Side-chain preferences of a minibinder against a Bacillota HEAT repeat protein

The binder covers a largely helical surface of its target, a HEAT repeat domain-containing protein from Bacillota. This surface runs from a group of charged residues, past a tryptophan and a cysteine, to a patch of phenylalanine, isoleucine, methionine and valine. The binder, an 81-residue miniprotein, lies across it with its first and third helices. All structures and binding changes here are computed, not measured.

Target sequence: MPYIQGDVATTIAVTRLIMEYLEVTDTVMLSIRVESIVLQNVLHWLHSENLDIRWNATQILLALSRNPENKGIINHQLINLIDSNNVCIKNLIMRQIHKVNGINGETKNYVISKCKHDTNFILRMVCDEVMNEDAV

Starting binder sequence: SRRRYSEEQAERAIEQFDEFSSNMGDILRRLGARREDIEEFERYERERDEIVRSPDPSEIVRRLVRLVGKINDLVRDRLRR

Here is the predicted structure of the unmutated complex.
């Protein structure tokens, strides 16, 4: 069974509970079965028509990135999210891009480049701010 | 020294900030934010009103970008607890 089924309100409640669980649990220490079930559902929820569900799913995805074994899926999904999402989702990703453990350099550069050239002026300025904070 | 911005860039920043802020406010309220979180968001809305009164377009842009970060952190942190 690859997906948890439910209406919008139930899905919002479930994604919130998953985020609360992940905050108190080290994702590297999750059982493989629990993490796989969570990940399969997140991949489904990232394509929801509902912005609130996509917001929660993106946060869960970013939390799961703390486990380096997820890096292949994380990189693919970050590219998809940046190519086809709302400015709020893009801003959420950009503000955490330097903290994502599973991101590779090519994906990070792609995401930053897309945001630097986004039609949304505020997102472009956020990207510039994030790059200045990365100066070490 | 910091990058300079034109009046046209400041006007665009205001319009796009307001769209971002409206979307984030909707997310915050629909996801069951506490009254304290809504009050903090409303303080950021008032801060936006003060920012846009500045005669310096570059100050407007820079302060709005900082405010984007504050709003993002508020909404993100409420969903995490």
């Amino acid at each position: 069974m690859p997906y948890i089924q439910g209406d919008v309100a139930t899905t919002i409640a479930v994604t919130r509970l998953i985020m609360e669980y992940l905050e108190v649990t080290d994702t590297v220490m999750l059982s493989i079965r629990v993490e796989s079930i969570v990940l399969q559902n997140v991949l489904h929820w990232l394509h929801s028509e509902n912005l609130d569900i996509r917001w929660n799913a993106t946060q869960i995805l970013l939390a799961l990135s703390r486990n380096p074994e997820n890096k292949g899926i994380i990189n693919h999904q970050l590219i998809n999210l940046i190519d086809s999402n709302n400015v709020c989702i893009k801003n959420l990703i950009m503000r955490q891009i330097h903290k994502v453990n599973g991101i590779n350099g090519e994906t990070k550069n792609y995401v930053i480049s897309k945001c630097k050239h986004d039609t949304n002026f505020i997102l472009r300025m956020v990207c510039d701010e994030v790059m200045n904070e990365d100066a070490v | 020294s910091r990058r300079r911005y034109s009046e046209e860039q400041a006007e665009r920043a205001i319009e796009q900030f307001d769209e971002f802020s409206s979307n984030m406010g909707d997310i915050l309220r629909r996801l069951g934010a506490r009254r304290e979180d809504i009050e903090e968001f409303e303080r950021y809305e008032r801060e936006r009103d003060e920012i846009v009164r500045s005669p310096d377009p570059s100050e407007i842009v820079r302060r709005l970008v900082r405010l984007v970060g504050k709003i993002n952190d508020l909404v993100r942190d409420r969903l995490r607890r």

Each mutant carries one edit to the binder and is compared with the parent, the best design so far. An edit is carried forward only if its mutant comes out ahead.

R78E reverses the charge of Arg78, a helix 3 residue that grazes the target's Arg16. The mutant comes out level with the parent in the prediction. Glu78 forms a salt bridge with that arginine, and binder Leu79 gains contact with it and with target Gln59. The cost of stripping water from the charges may cancel the benefit.

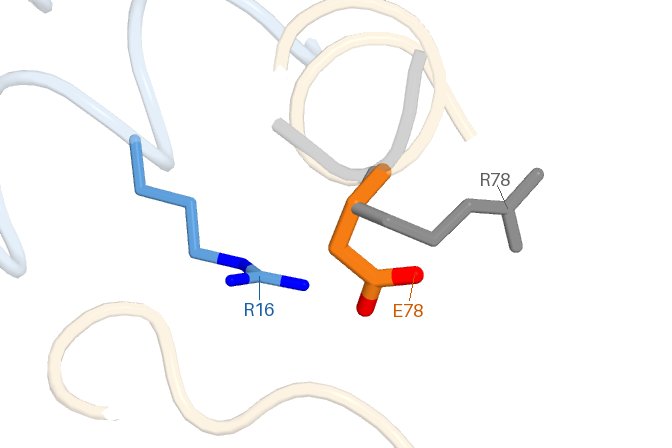
R78E beside target Arg16, with the old side chain in gray, the new one in orange and the target in blue. Throughout, dashed lines are the polar contacts of just the one model drawn; the text goes by what most predictions agree on, which may be fewer bonds.

R80Y replaces Arg80, which forms a salt bridge from the end of helix 3 to target Glu23. The prediction puts the two designs level. Tyr80 rests against target Met19, perhaps trading an ionic contact for a nonpolar one of similar worth.

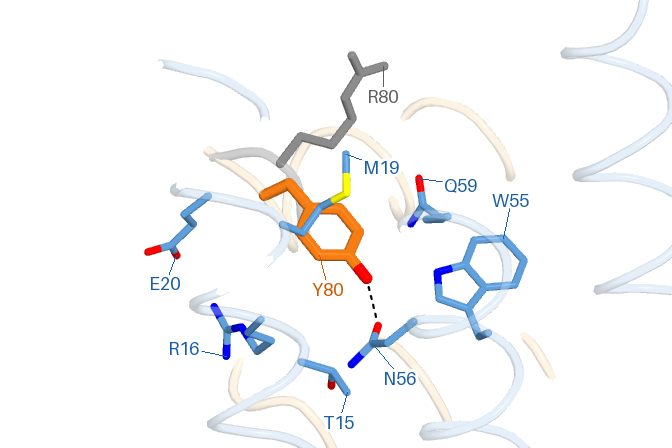
R80Y among target residues including Met19, Trp55 and Gln59.

F20R puts a charge in place of Phe20, which sits on helix 1 against target Cys88 and Asn91. This mutant comes out behind in the prediction. It cannot be placed reliably on the target, plausibly because arginine is poorly solvated where the ring fitted.

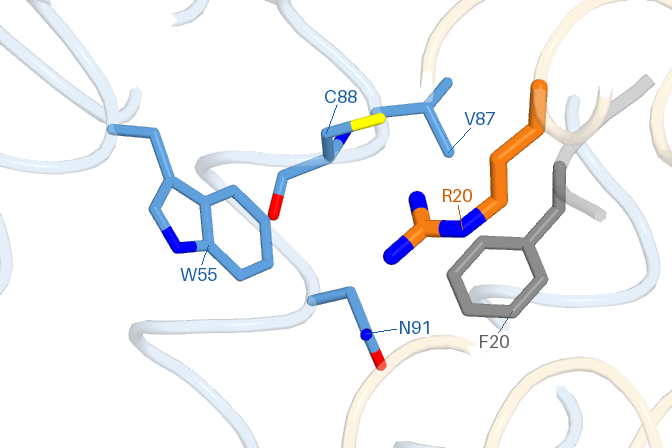
F20R with target Trp55, Val87, Cys88 and Asn91.

R80A trims the arginine paired with target Glu23 to a methyl group. Mutant and parent come out even. Ala80 only brushes the glutamate, which suggests that this terminal salt bridge adds little to predicted binding.

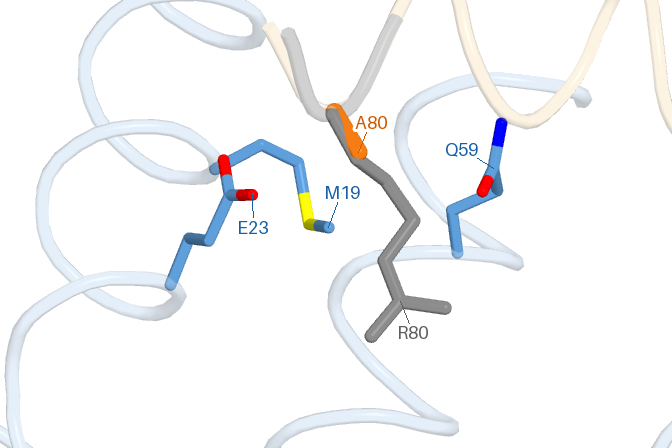
R80A near target Met19, Glu23 and Gln59.

R30G removes the side chain of Arg30, which lies against target Asp52 and forms a salt bridge with it. The mutant comes out ahead in the prediction and becomes the parent. Gly30, on helix 1, makes only glancing contact with target Ile12 and Asp52, so the contacts do not explain the gain.

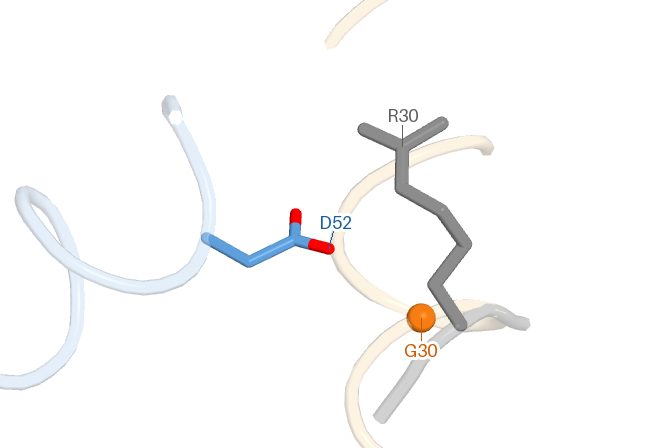
R30G beside target Asp52.

I27R changes Ile27, a helix 1 residue resting on target Leu51 and Trp55. In the prediction it comes out far behind, with no dependable binding arrangement. These nonpolar neighbours probably offer a charged group nothing to replace its lost water.

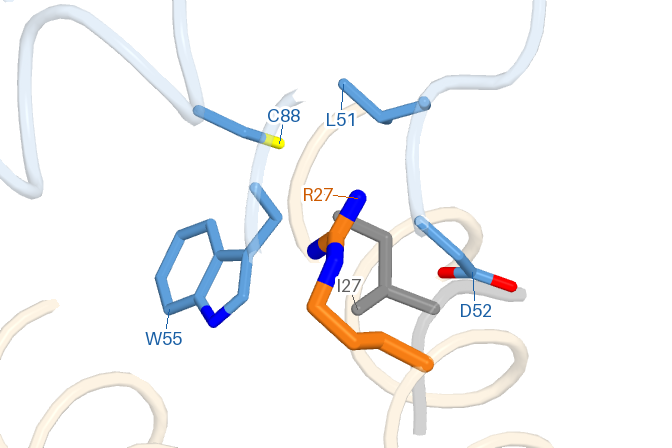
I27R with target Leu51, Asp52, Trp55 and Cys88.

Q9M swaps the amide of Gln9, which touches target Phe121 from early in helix 1, for a thioether. The mutant comes out far behind, and its position on the target is uncertain. Methionine usually suits an aromatic neighbour, so the old contact offers no explanation.

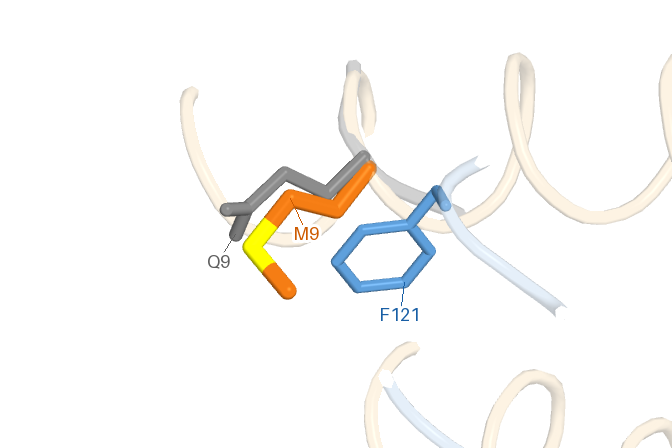
Q9M beside target Phe121.

Q16I replaces Gln16 of helix 1, which contacts target Asn120, Phe121 and Ile122 and hydrogen bonds to the backbone of the latter two. The prediction leaves this mutant far behind, without a well-defined complex. An isoleucine side chain cannot make those bonds, and its branching near the main chain may crowd the target.

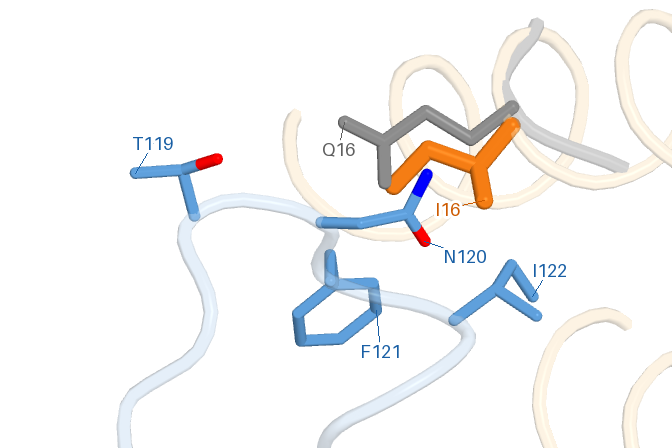
Q16I laid onto the parent's pose, with target Thr119 to Ile122.

Y5F removes the hydroxyl from Tyr5, a loop residue lying against target Phe121 and Met125. It comes out far ahead in the prediction, and the edit is kept alongside R30G. Phe5 retains both partners, so the likely advantage is a wholly nonpolar ring on a patch where a hydroxyl is costly to bury.

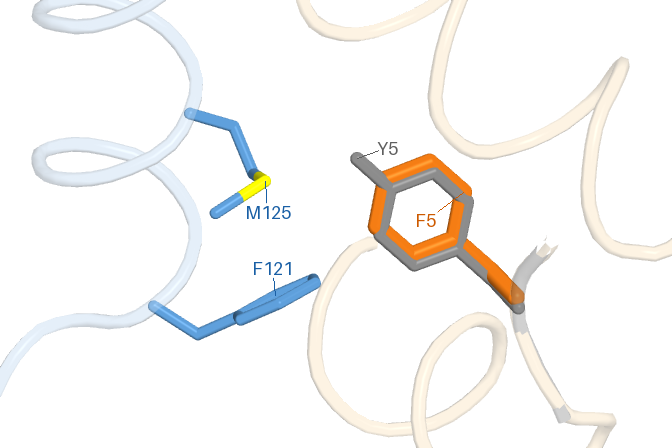
Y5F with target Phe121 and Met125.

Q16I is now made in the parent carrying Phe5, where Gln16 still bonds to the backbone of target Phe121 and Ile122. Again the mutant comes out far behind and has no reliable placement. The altered loop evidently cannot compensate.

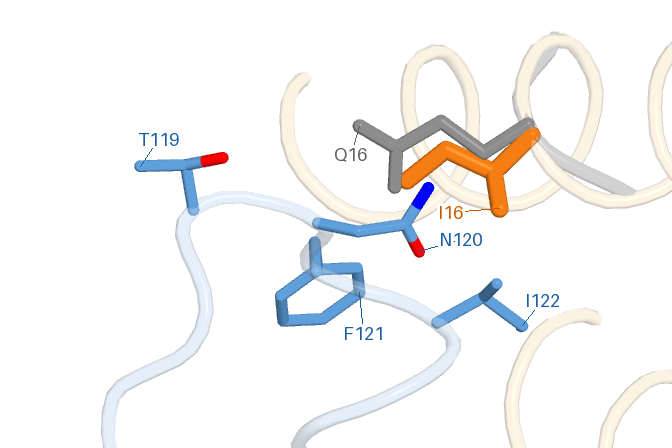
Q16I laid onto the pose of the Phe5 parent, with target Thr119 to Ile122.

F20W enlarges the ring that meets target Cys88 and Asn91. The mutant comes out far behind in the prediction. Trp20 touches target Cys88 and Ile122, but the binder shifts: its Phe5 leaves target Phe121 and Met125, and its Arg3 loses a salt bridge to target Asp128. The indole seems too large to fit without dislodging the loop.

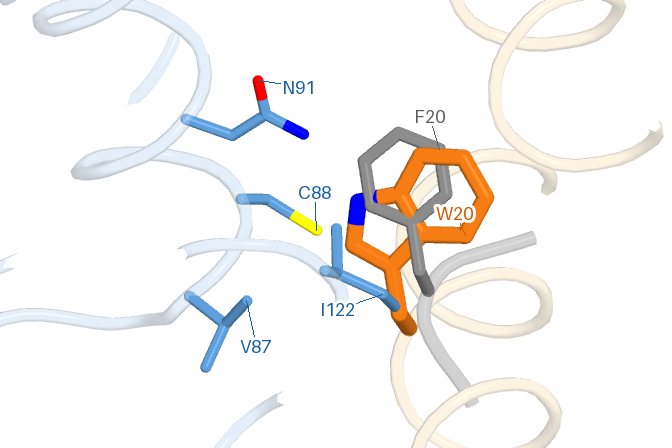
F20W with target Val87, Cys88, Asn91 and Ile122.

Q16G deletes the glutamine side chain that lies along target Asn120 to Ile122 and bonds to the backbone there. This mutant comes out ahead and is the new parent. The backbone of Gly16 hydrogen bonds to target Asn120, binder Glu19 bonds to the same asparagine and touches target Val87, and binder Ile27 reaches target Cys88. Glycine probably lets helix 1 settle closer, outweighing its usual cost to helix stability.

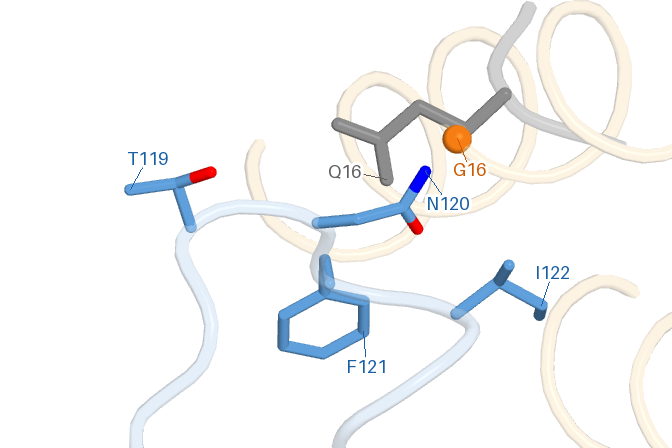
Q16G with target Thr119, Asn120, Phe121 and Ile122.

I27L moves the branch point of Ile27, now in contact with target Leu51, Trp55 and Cys88. The prediction has it level with the parent. Leu27 keeps the first two partners and exchanges Cys88 for Asp52, suggesting that either aliphatic shape covers this patch adequately.

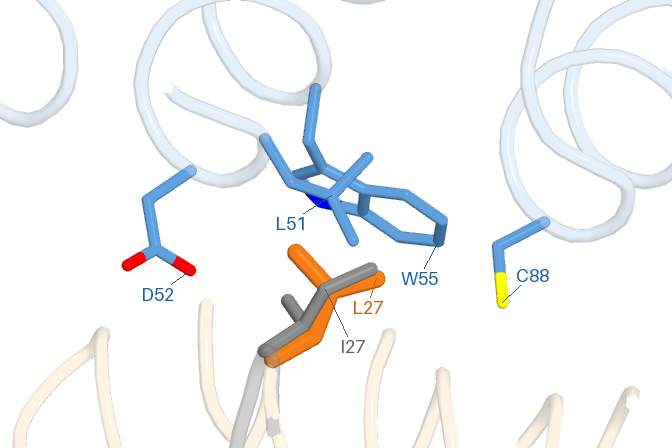
I27L with target Leu51, Asp52, Trp55 and Cys88.

A13L enlarges Ala13, whose methyl group on helix 1 meets target Phe121. The mutant comes out far behind, and no trustworthy complex emerges. The space probably admits little more than a methyl group, even when the added bulk is nonpolar.

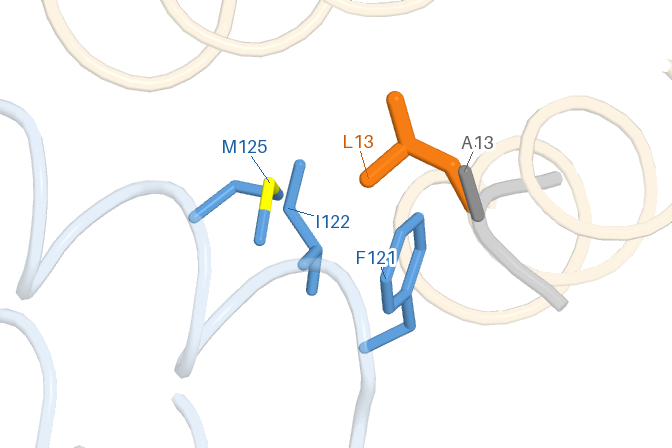
A13L with target Phe121, Ile122 and Met125.

G16R adds a long, charged side chain to Gly16, whose backbone bonds to target Asn120. It comes out far behind in the prediction. The arginine lies against target Asn120 and Ile122, while binder Glu19 loses its hold on target Val87 and Asn120, and binder Arg12 nears the like charge of target Arg124. The side chain may wedge the helix out of its close fit.

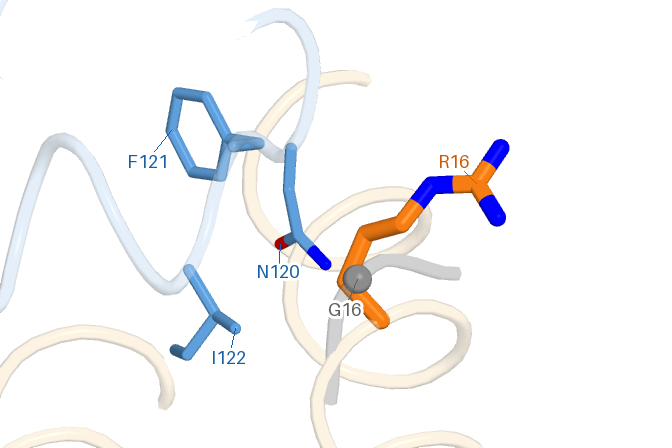
G16R with target Asn120, Phe121 and Ile122.

R12K keeps the positive charge of Arg12, which in this parent leans on target Phe121. Neither design comes out ahead. Lys12 touches the same ring, so the guanidinium group appears dispensable.

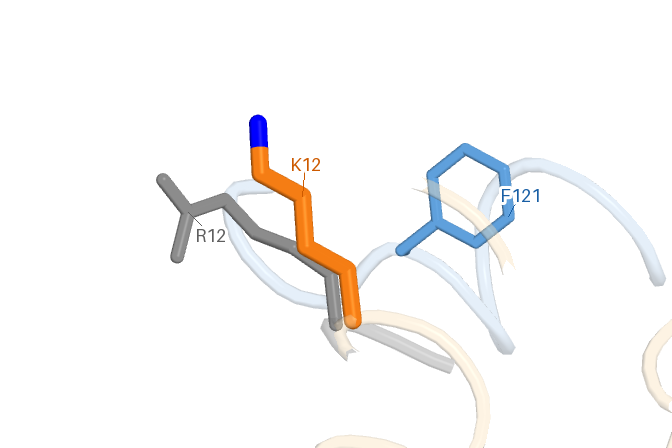
R12K beside target Phe121.

G16W places an indole where the binder's backbone bonds to target Asn120. The prediction puts the mutant far behind, with no settled position on the target. Together with the other edits here, this points to a tight space that favors glycine and tolerates glutamine, perhaps because of its hydrogen bonds.

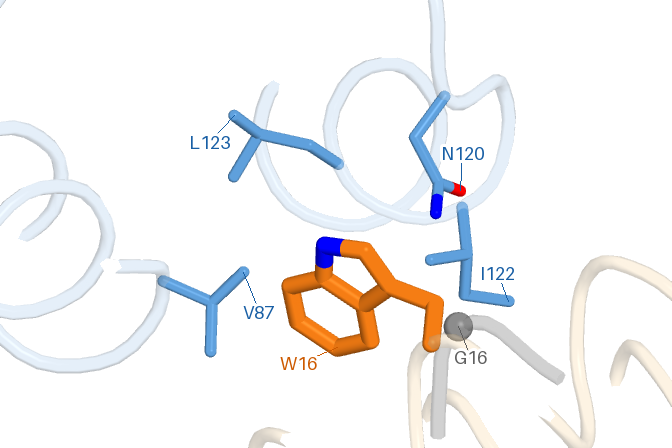
G16W with target Val87, Asn120, Ile122 and Leu123.

L31F replaces Leu31 of helix 1, which lightly contacts target Ile12, Arg16, Asp52, Trp55 and Asn56. The mutant comes out level in the prediction. Phe31 sits against target Ile12 and Ala13, and its backbone bonds to target Arg16. These contacts may be too peripheral to matter much.

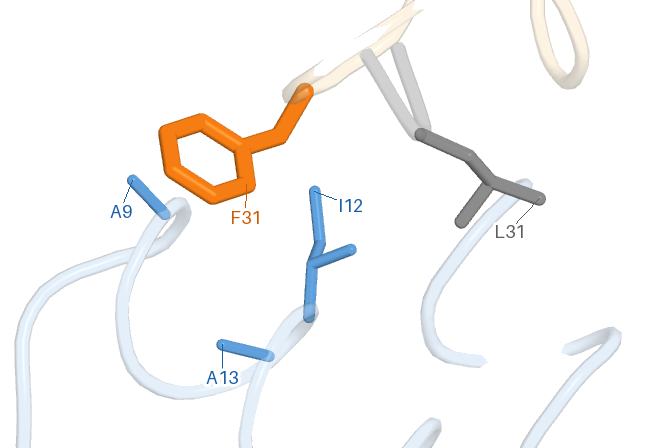
L31F with the parent laid onto the new pose, beside target Ala9, Ile12 and Ala13.

R12N shortens and neutralizes the binder arginine resting on target Phe121. It comes out even with the parent. Asn12 still reaches the ring, so neither length nor charge seems essential here. Elsewhere, binder Phe17 and Val68 gain contact with target Ile122, possibly offsetting contacts that helix 3 loses with target Val126 and Glu129.

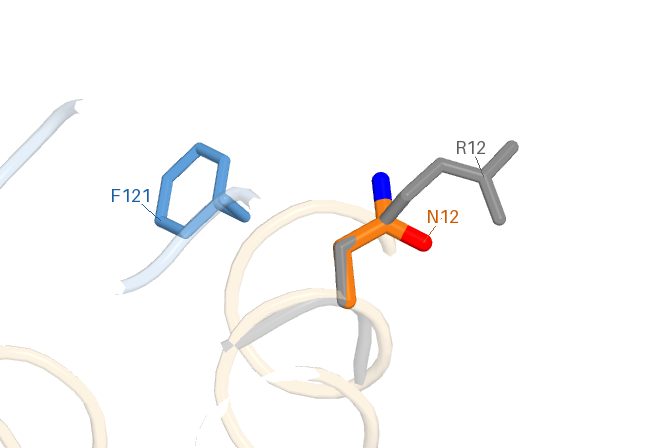
R12N beside target Phe121.

The best design combines Y5F, Q16G and R30G. It comes out far ahead of the starting binder in the prediction, and its interface is modelled with confidence.

Its sequence is: SRRRFSEEQAERAIEGFDEFSSNMGDILRGLGARREDIEEFERYERERDEIVRSPDPSEIVRRLVRLVGKINDLVRDRLRR

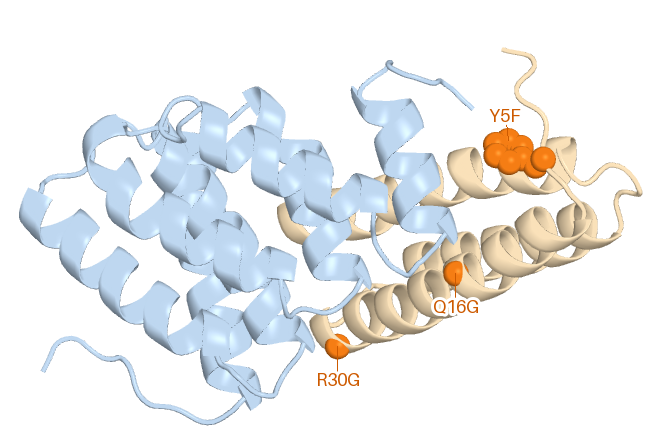
The whole complex, with the target in pale blue, the binder in pale orange and the Y5F, Q16G and R30G sites as orange spheres.

Against this target, the predictions favor a binder that fits closely around target Phe121 and Met125. They prefer phenylalanine to tyrosine at binder position 5, glutamine to methionine at 9, a small alanine at 13, and glycine at 16, where the helix passes target Asn120. Further along, they favor phenylalanine at binder position 20 against target Cys88, and isoleucine or leucine at 27 over target Leu51 and Trp55. Glycine is preferred to arginine at 30, despite the lost salt bridge. On helix 3, the binder's valines at 61, 65, 68 and 75 supply nonpolar contact and its Asn72 bonds to target Asn91, although no edit tests these residues.

Binder positions 12, 31, 78 and 80 accept the substitutions tried, and adding or removing a salt bridge near the end of helix 3 leaves predicted binding about the same. The changes to avoid, according to the predictions, are extra bulk at 13 or 20, isoleucine, arginine or tryptophan at 16, and arginine at the nonpolar positions 20 and 27.